Side-chain replacements in a minibinder against an MbtH family protein

The surface that the binder covered on its target, an MbtH family protein from Catenulisporales, combined a short strand, a face of a helix and several loops. It was rich in aromatic residues and prolines, with polar groups around the edges. This account gives computed structures and computed forecasts of binding, and none of it was measured in an experiment.

Target sequence: MTSPFDDPDGRFNVVVNDEEQYALWPEGLDIPAGWSPLASGDLAECTAYVEEHWVDMRPRSLKSAMAANATAQARTTEDVSA

Starting binder sequence: NNEEENAKLAELTEILEANVEKVVEQIMAADGDDEEAKETALLLVEMILQLFMPKFKKLGIDEDKAEKVVKKIYKKVKKKLQ

Folding the sequences together gives this model.
Amino acid sequence: MTSPFDDPDGRFNVVVNDEEQYALWPEGLDIPAGWSPLASGDLAECTAYVEEHWVDMRPRSLKSAMAANATAQARTTEDVSA
Amino acid sequence: NNEEENAKLAELTEILEANVEKVVEQIMAADGDDEEAKETALLLVEMILQLFMPKFKKLGIDEDKAEKVVKKIYKKVKKKLQ
């Protein structure tokens, strides 16, 4: 498996989605649907950016779903399957 | 301290798995083209996994343990996307 991280001259976009997930995306590739660029630079620059800004690494929907699921599970155990 | 290390490893691994699952879900649900969607999802997953390696290191988690976790998750995704 060849990693983009193997190119020391490689340039990346730091990209973020609506889940507040971060990724590095090679600059030469089209950014995937649902992701938006925040910064660009070499590997070290982009990694430092992510370390500074992506503190809580749980996806936003997971945090919300955990709170909602606790309530919903208490109420949905009566679903009729008998 | 092994007990503290194991707790940190487990917590960060759960967060990593949640991140990976969300990315795969988003890409596969949005695209009808299986081959291009699989390639995009695998690259995003690889890029996210690499961002977690410095986080494991900062938490004092053994590098060999972190690499095994990352490789296991990558293989699981690759198999799921076949």

The 82-residue binder met this surface with two helices. On the first, Asn19 hydrogen-bonded to the target's Gln21 and Met57 backbone. On the second, Leu43, Leu44, Met47, Leu51 and Phe52 lay against nonpolar residues, including the target's Phe5, Leu24, Trp25 and Trp54. Every replacement was made in the binder, and each variant was compared with the working design, meaning the best one up to that point.

1. D31M with K55R was predicted to be advantageous. Binder Lys55 had only rested against the target's Met57, whereas arginine added a salt bridge to Glu51 and hydrogen bonds to the backbone of Val50 and Trp54. Its guanidinium group can serve several acceptors at once, which plausibly suited this site. Binder Met31 just grazed the target's Ala33, but the two effects were not separated. Both replacements entered the working design.

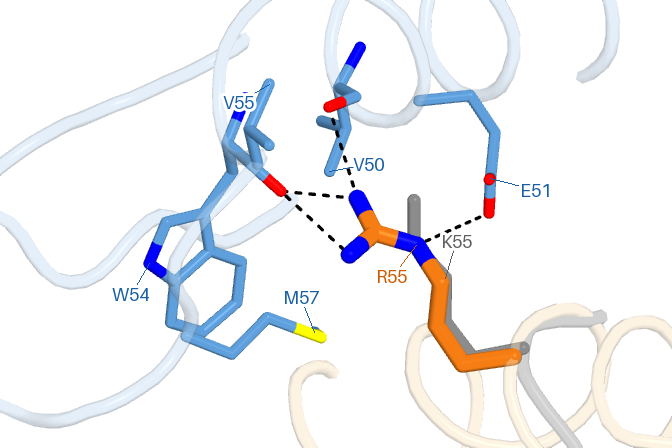
K55R beside target Val50, Glu51, Trp54 and Met57, with the old side chain gray, the new one orange and the target's residues blue. Only one of the repeated predictions is pictured each time, with dashes for its possible hydrogen bonds; the discussion ignores those that don't recur across predictions.

2. The pairing of L44M and I48V was predicted to be damaging. Binder Met44 kept leucine's contacts with the target's Trp25, Pro32 and Trp35 and also reached Ala23, while the shorter Val48 lost a faint touch on Trp35. The contacts did not clearly explain the result, and the working design stayed as it was.

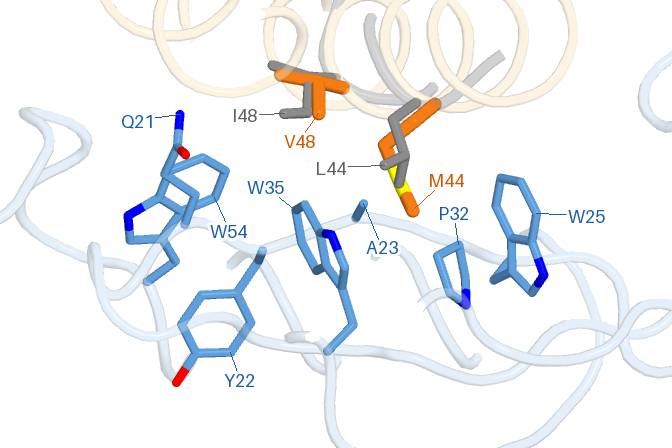
L44M and I48V near target Ala23, Trp25, Pro32 and Trp35.

3. Q50Y, on its own, was predicted to be helpful. The binder's glutamine had lain against the target's Phe5, and tyrosine kept that contact while extending to the target's Leu43. A broad aromatic ring probably covered this nonpolar patch better than an amide could. Tyr50 was carried forward.

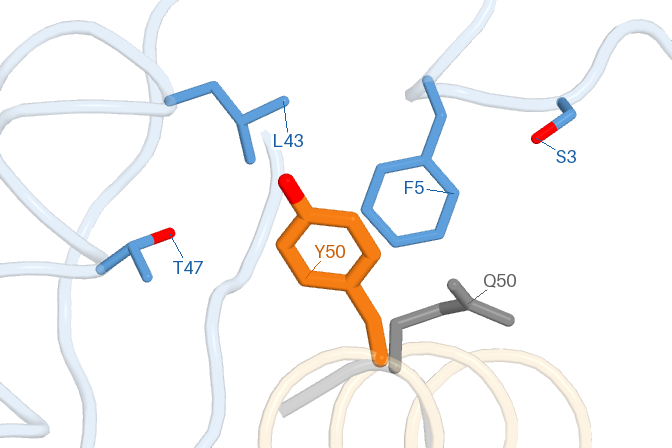
Q50Y with target Phe5, Leu43 and Thr47.

4. Combining E14S with I27Q was predicted to be harmful. Binder position 14 made no lasting contact before or after. Ile27 had lightly touched the target's Pro32, Ala33 and Trp35, and glutamine instead hydrogen-bonded to the Ala33 backbone and Trp35. The binder's neighbouring Gln26 lost its bonds to those same partners, though it gained one to the target's Asn17. Neither replacement was kept.

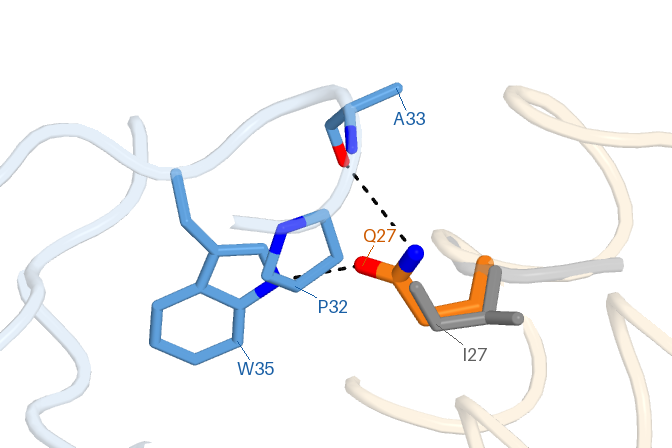
I27Q facing target Pro32, Ala33 and Trp35.

5. I27Q together with I61V was predicted to be damaging. Position 61, in a binder loop, stayed clear of the target with either side chain. Binder Gln27 again took the target's Ala33 and Trp35 from Gln26, which made the shared replacement the likelier cause. The pair was set aside.

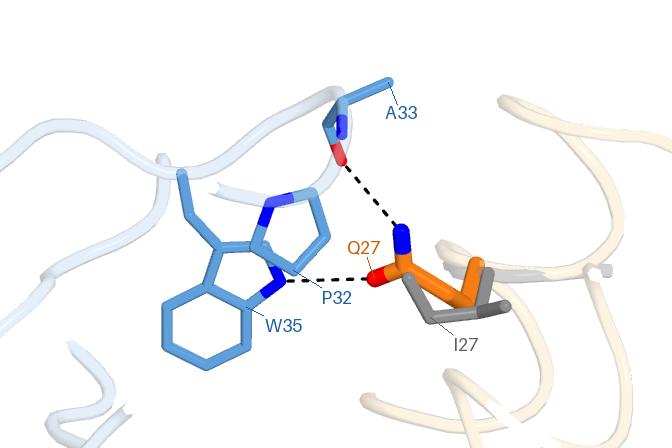
Target Pro32, Ala33 and Trp35 around the I27Q replacement.

6. A30M and L44Y were predicted to be severely damaging as a pair. Binder Met30 pressed on the target's Ala33, and Tyr44 added Ala23 to leucine's partners. However, binder Gln26 lost its bond to Trp35, and binder Thr40 and Leu43 came away from the target's Pro32 and Pro26, respectively. The added bulk may have disturbed the surrounding fit, and the variant was dropped.

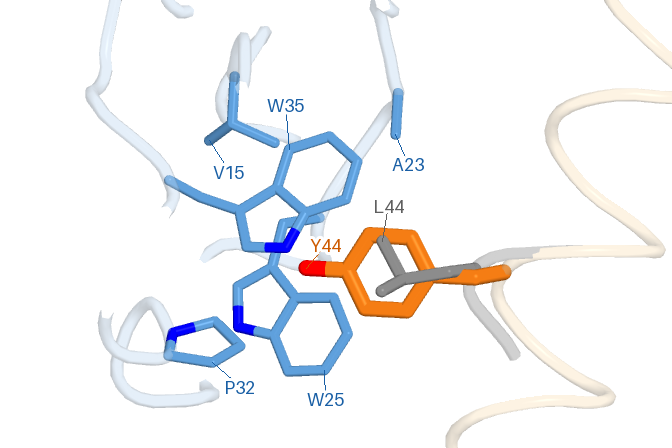
L44Y among target Ala23, Trp25, Pro32 and Trp35.

7. Made alone, I27Q was predicted to be harmful, so it needed no companion to set the design back. The target's Ala33 and Trp35 once more bonded to binder Gln27 in place of Gln26. The likely lesson was that new hydrogen bonds offer little when they displace existing ones and remove a nonpolar contact. Ile27 remained.

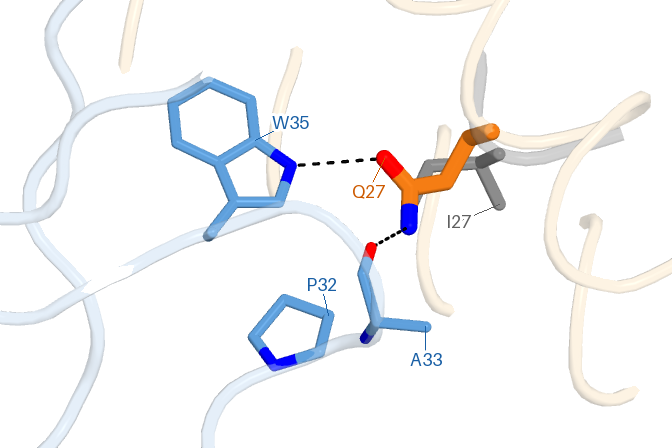
I27Q next to target Pro32, Ala33 and Trp35.

8. For M47I with L51F, the predicted effect was damaging. Binder Met47 had spanned the target's Pro4, Phe5, Phe12, Leu24 and Pro26, whereas isoleucine reached only Phe5 and Ala23. Binder Phe51 gave up the target's Ala23 and gained Thr47 and Trp54. A short, branched residue probably could not fill methionine's place, although the phenylalanine may also have contributed. Both were discarded.

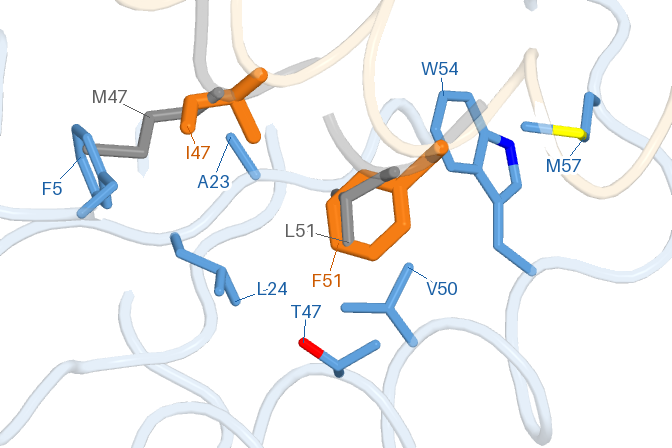
L51F and M47I with target Phe5, Ala23, Leu24, Thr47, Val50 and Trp54.

9. The single replacement N19Y was predicted to be very harmful. The binder's asparagine had hydrogen-bonded through its side chain to the target's Gln21 and Met57 backbone while lying against Trp54 and Pro59. Tyrosine kept a backbone bond to Gln21 and found the Tyr22 backbone, but lost the amide's bonds and the Pro59 contact. The site appeared to need a compact group that both donates and accepts, and Asn19 was retained.

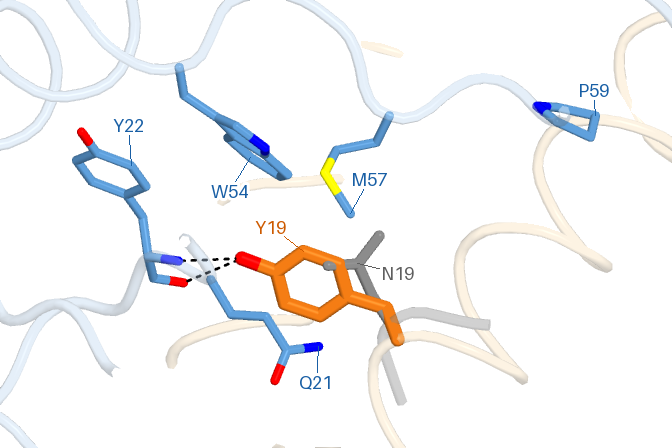
N19Y amid target Gln21, Tyr22, Trp54, Met57 and Pro59.

10. I27P was predicted to be damaging. Proline lost isoleucine's light contacts, and binder Gln26 lost its bonds to the target's Ala33 and Trp35, as it had with glutamine at position 27. This suggested that isoleucine helped hold the local arrangement together. Proline, which lacks a backbone NH, may also have strained the helix, and it was not adopted.

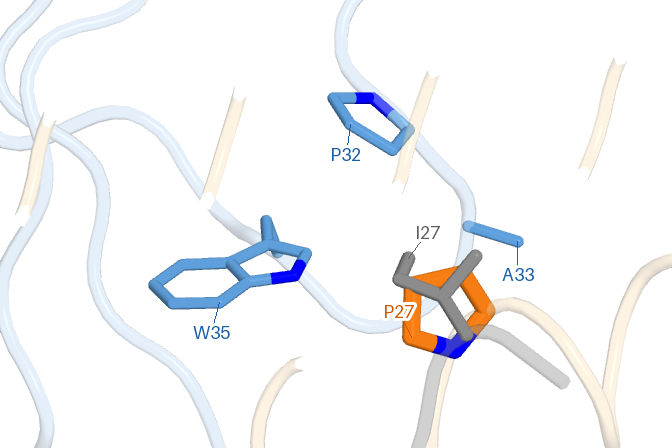
I27P opposite target Pro32, Ala33 and Trp35.

11. L43A combined with R55E was predicted to be harmful. Trimming binder Leu43 removed its contacts with the target's Pro4 and Pro26, leaving Trp25. Binder Glu55 still touched the target's Met57, but lost arginine's salt bridge and backbone bonds and put a negative charge near Glu51. Either loss could have accounted for the outcome, and the working design was unchanged.

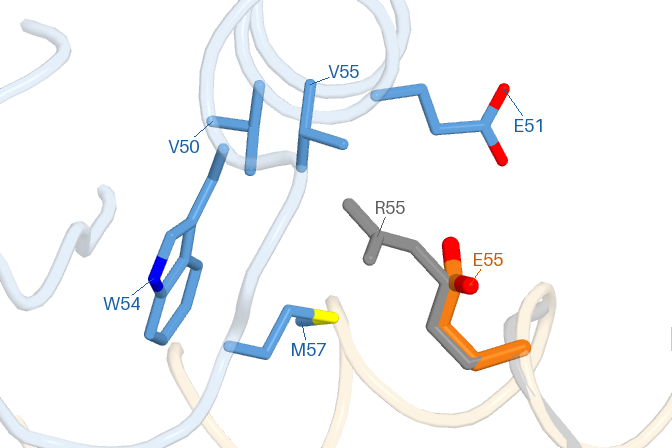
R55E near target Val50, Glu51, Trp54 and Met57.

12. Together, A30L and T40L were predicted to be strongly damaging. Binder Leu30 leaned on the target's Ala33, whose backbone lost its bond from binder Gln26. At binder position 40, leucine lay on the target's Trp25, where threonine had met Pro32. Larger residues may have crowded this target loop, so that extra hydrophobic surface brought no benefit. Neither was retained.

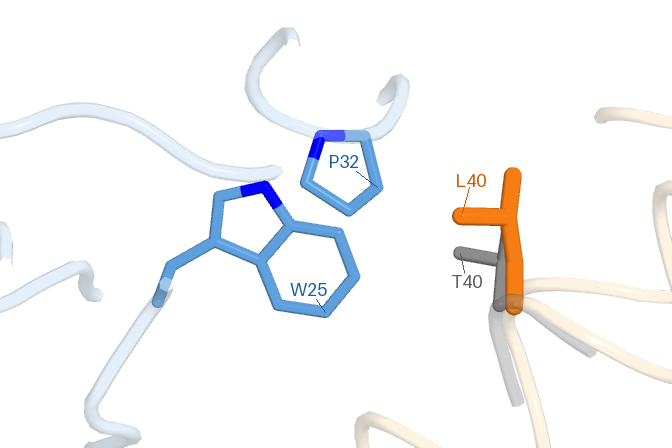
T40L alongside target Trp25 and Pro32.

13. L44I with I48T was predicted to be highly harmful. Binder Ile44 held the target's Trp25 and Trp35 but missed Pro32, and Thr48 lost isoleucine's faint contacts with Tyr22, Ala23 and Trp35. Altered branching and a new hydroxyl probably left this nonpolar area poorly filled, though the share of each was unknown. The pair was rejected.

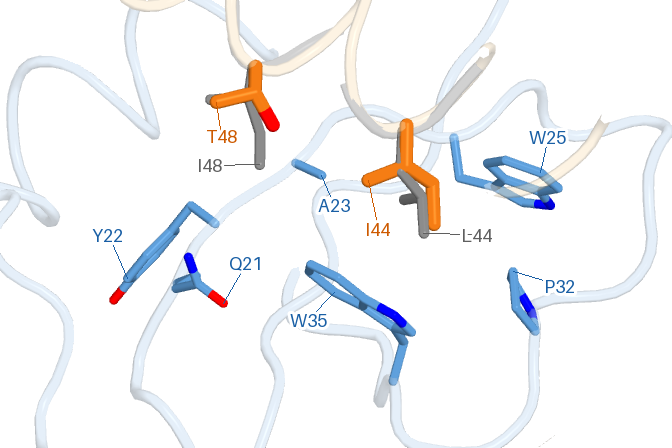
L44I and I48T beside target Tyr22, Ala23, Trp25, Pro32 and Trp35.

14. D33P with P54K was predicted to be advantageous. Binder loop position 33 stayed off the target. Binder Pro54 had only brushed the target's Glu51, whereas lysine lay against Thr47, and binder Tyr50 gained a contact with the target's Leu24. Removing proline from a helix may have helped, as may stiffening a loop with it. Both replacements joined the working design.

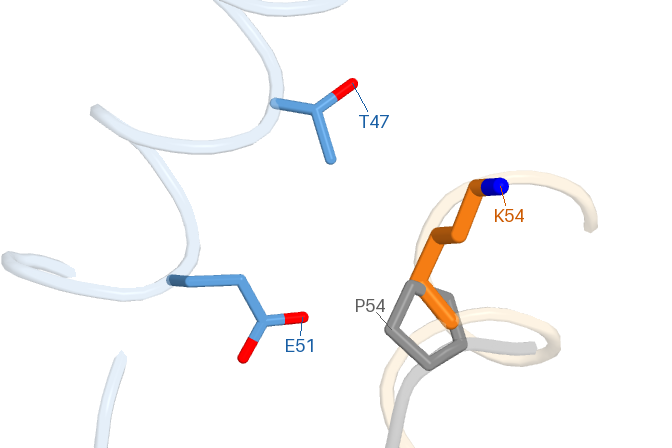
P54K with target Thr47 and Glu51.

15. N6E and E25K were predicted to be tolerated, leaving the design about level. Both positions lay on the binder's first helix and had no lasting target contact before or after, which probably explained why their charges mattered little. With nothing gained, they were not carried forward.

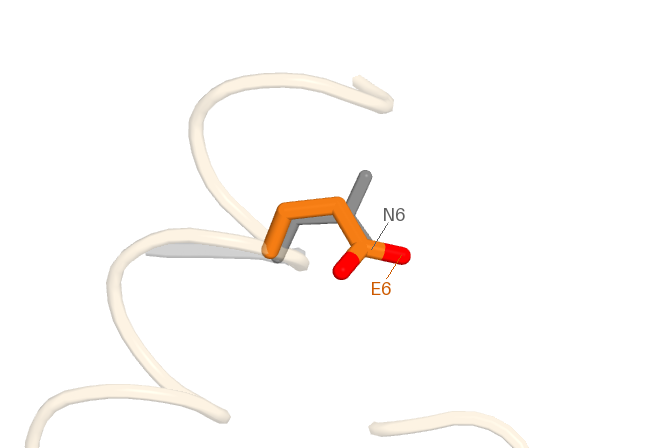
N6E, with no target residue close enough to be drawn.

16. K22A paired with I27Q was predicted to be harmful. Binder Lys22 had lain on the target's Pro59 and hydrogen-bonded to Ser61, while alanine merely skimmed Glu19 and Gln21. Binder Gln27 displaced Gln26 as before, and binder Arg55 lost its salt bridge to the target's Glu51. Since I27Q had been unfavorable alone, the cost of K22A was uncertain. Both were left out.

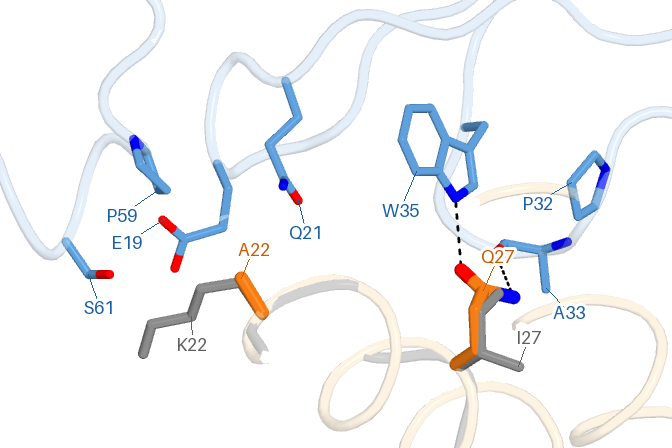
K22A and I27Q with target Glu19, Gln21, Ala33, Trp35, Pro59 and Ser61.

17. The combination of K22A and A30L was predicted to be damaging. Binder Ala22 again fell short of the target's Pro59 and Ser61. Binder Leu30 settled on the target's Ala33, and Gln26 traded its bond to that residue for one to Asn17. Lost reach, crowding or both could have been responsible, and the working design stood.

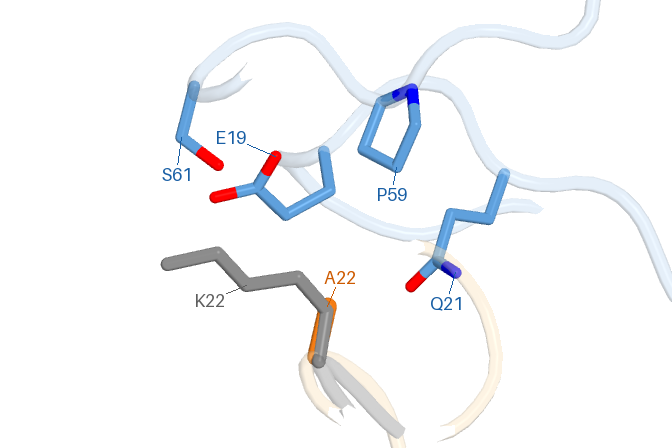
K22A near target Glu19, Gln21, Pro59 and Ser61.

18. I27Q alone, now in the design carrying Pro33 and Lys54, was predicted to be harmful. Binder Gln27 took over Gln26's bonds to the target's Ala33 and Trp35, and binder Lys22 shifted from the target's Pro59 to Gln21. The same exchange of partners thus appeared to be unfavorable in this background too, and Ile27 was kept.

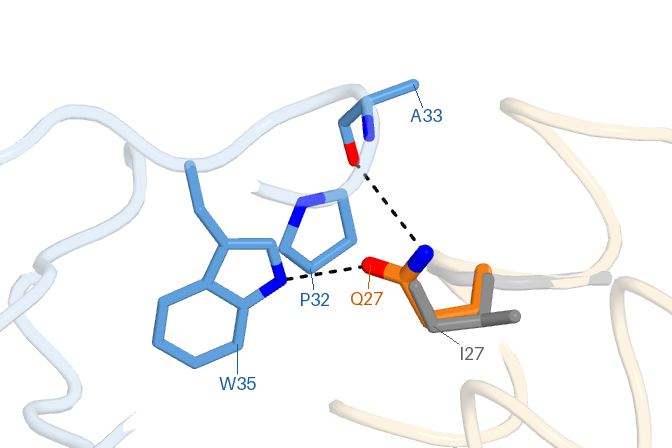
I27Q set against target Pro32, Ala33 and Trp35.

The best design overall was variant 14, which carried D31M, D33P, Q50Y, P54K and K55R. It was predicted to be far better than the starting binder, and its interface was modelled with confidence.

Final binder sequence: NNEEENAKLAELTEILEANVEKVVEQIMAAMGPDEEAKETALLLVEMILYLFMKRFKKLGIDEDKAEKVVKKIYKKVKKKLQ

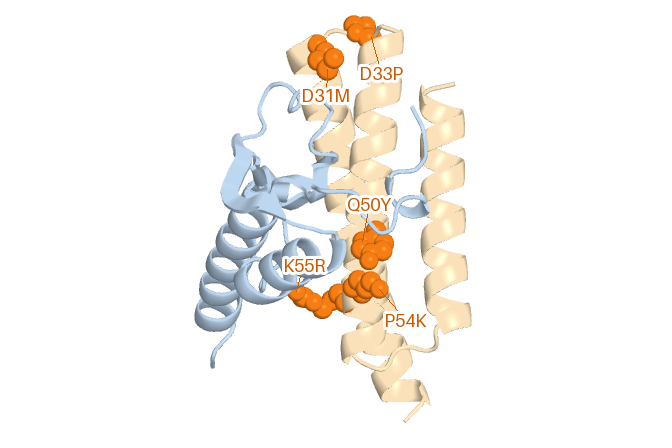
The whole final complex, with the target pale blue, the binder pale orange and the side chains that differ from the start as orange spheres.

On the binder's first helix, the predictions favored a compact amide at position 19 for the target's Gln21 and Met57 backbone, and isoleucine at 27 beside a Gln26 bonded to the target's Ala33 and Trp35. Binder Ile15, Ala18 and Val23 supplied nonpolar contacts, and Lys22 reached the target's Ser61. On the second helix, they favored an aromatic residue at 50 against the target's Phe5 and Leu43, within a nonpolar face of binder Leu43, Leu44, Met47, Ile48, Leu51 and Phe52. The best design also placed binder Arg55 and Lys58 by the target's Glu51, and Lys54 on its Thr47.

The predictions argued against tyrosine at binder position 19 and glutamine or proline at 27. With less certainty, because these replacements came in pairs, they disfavored bulk at 30 and 40, shortening at 22, 43, 47 or 48, reshaping Leu44 or Leu51, and an acid at 55. Overall, they favored closely fitted nonpolar side chains and positive charge near the target's Glu51, with the existing hydrogen bonds of binder Asn19 and Gln26 left intact.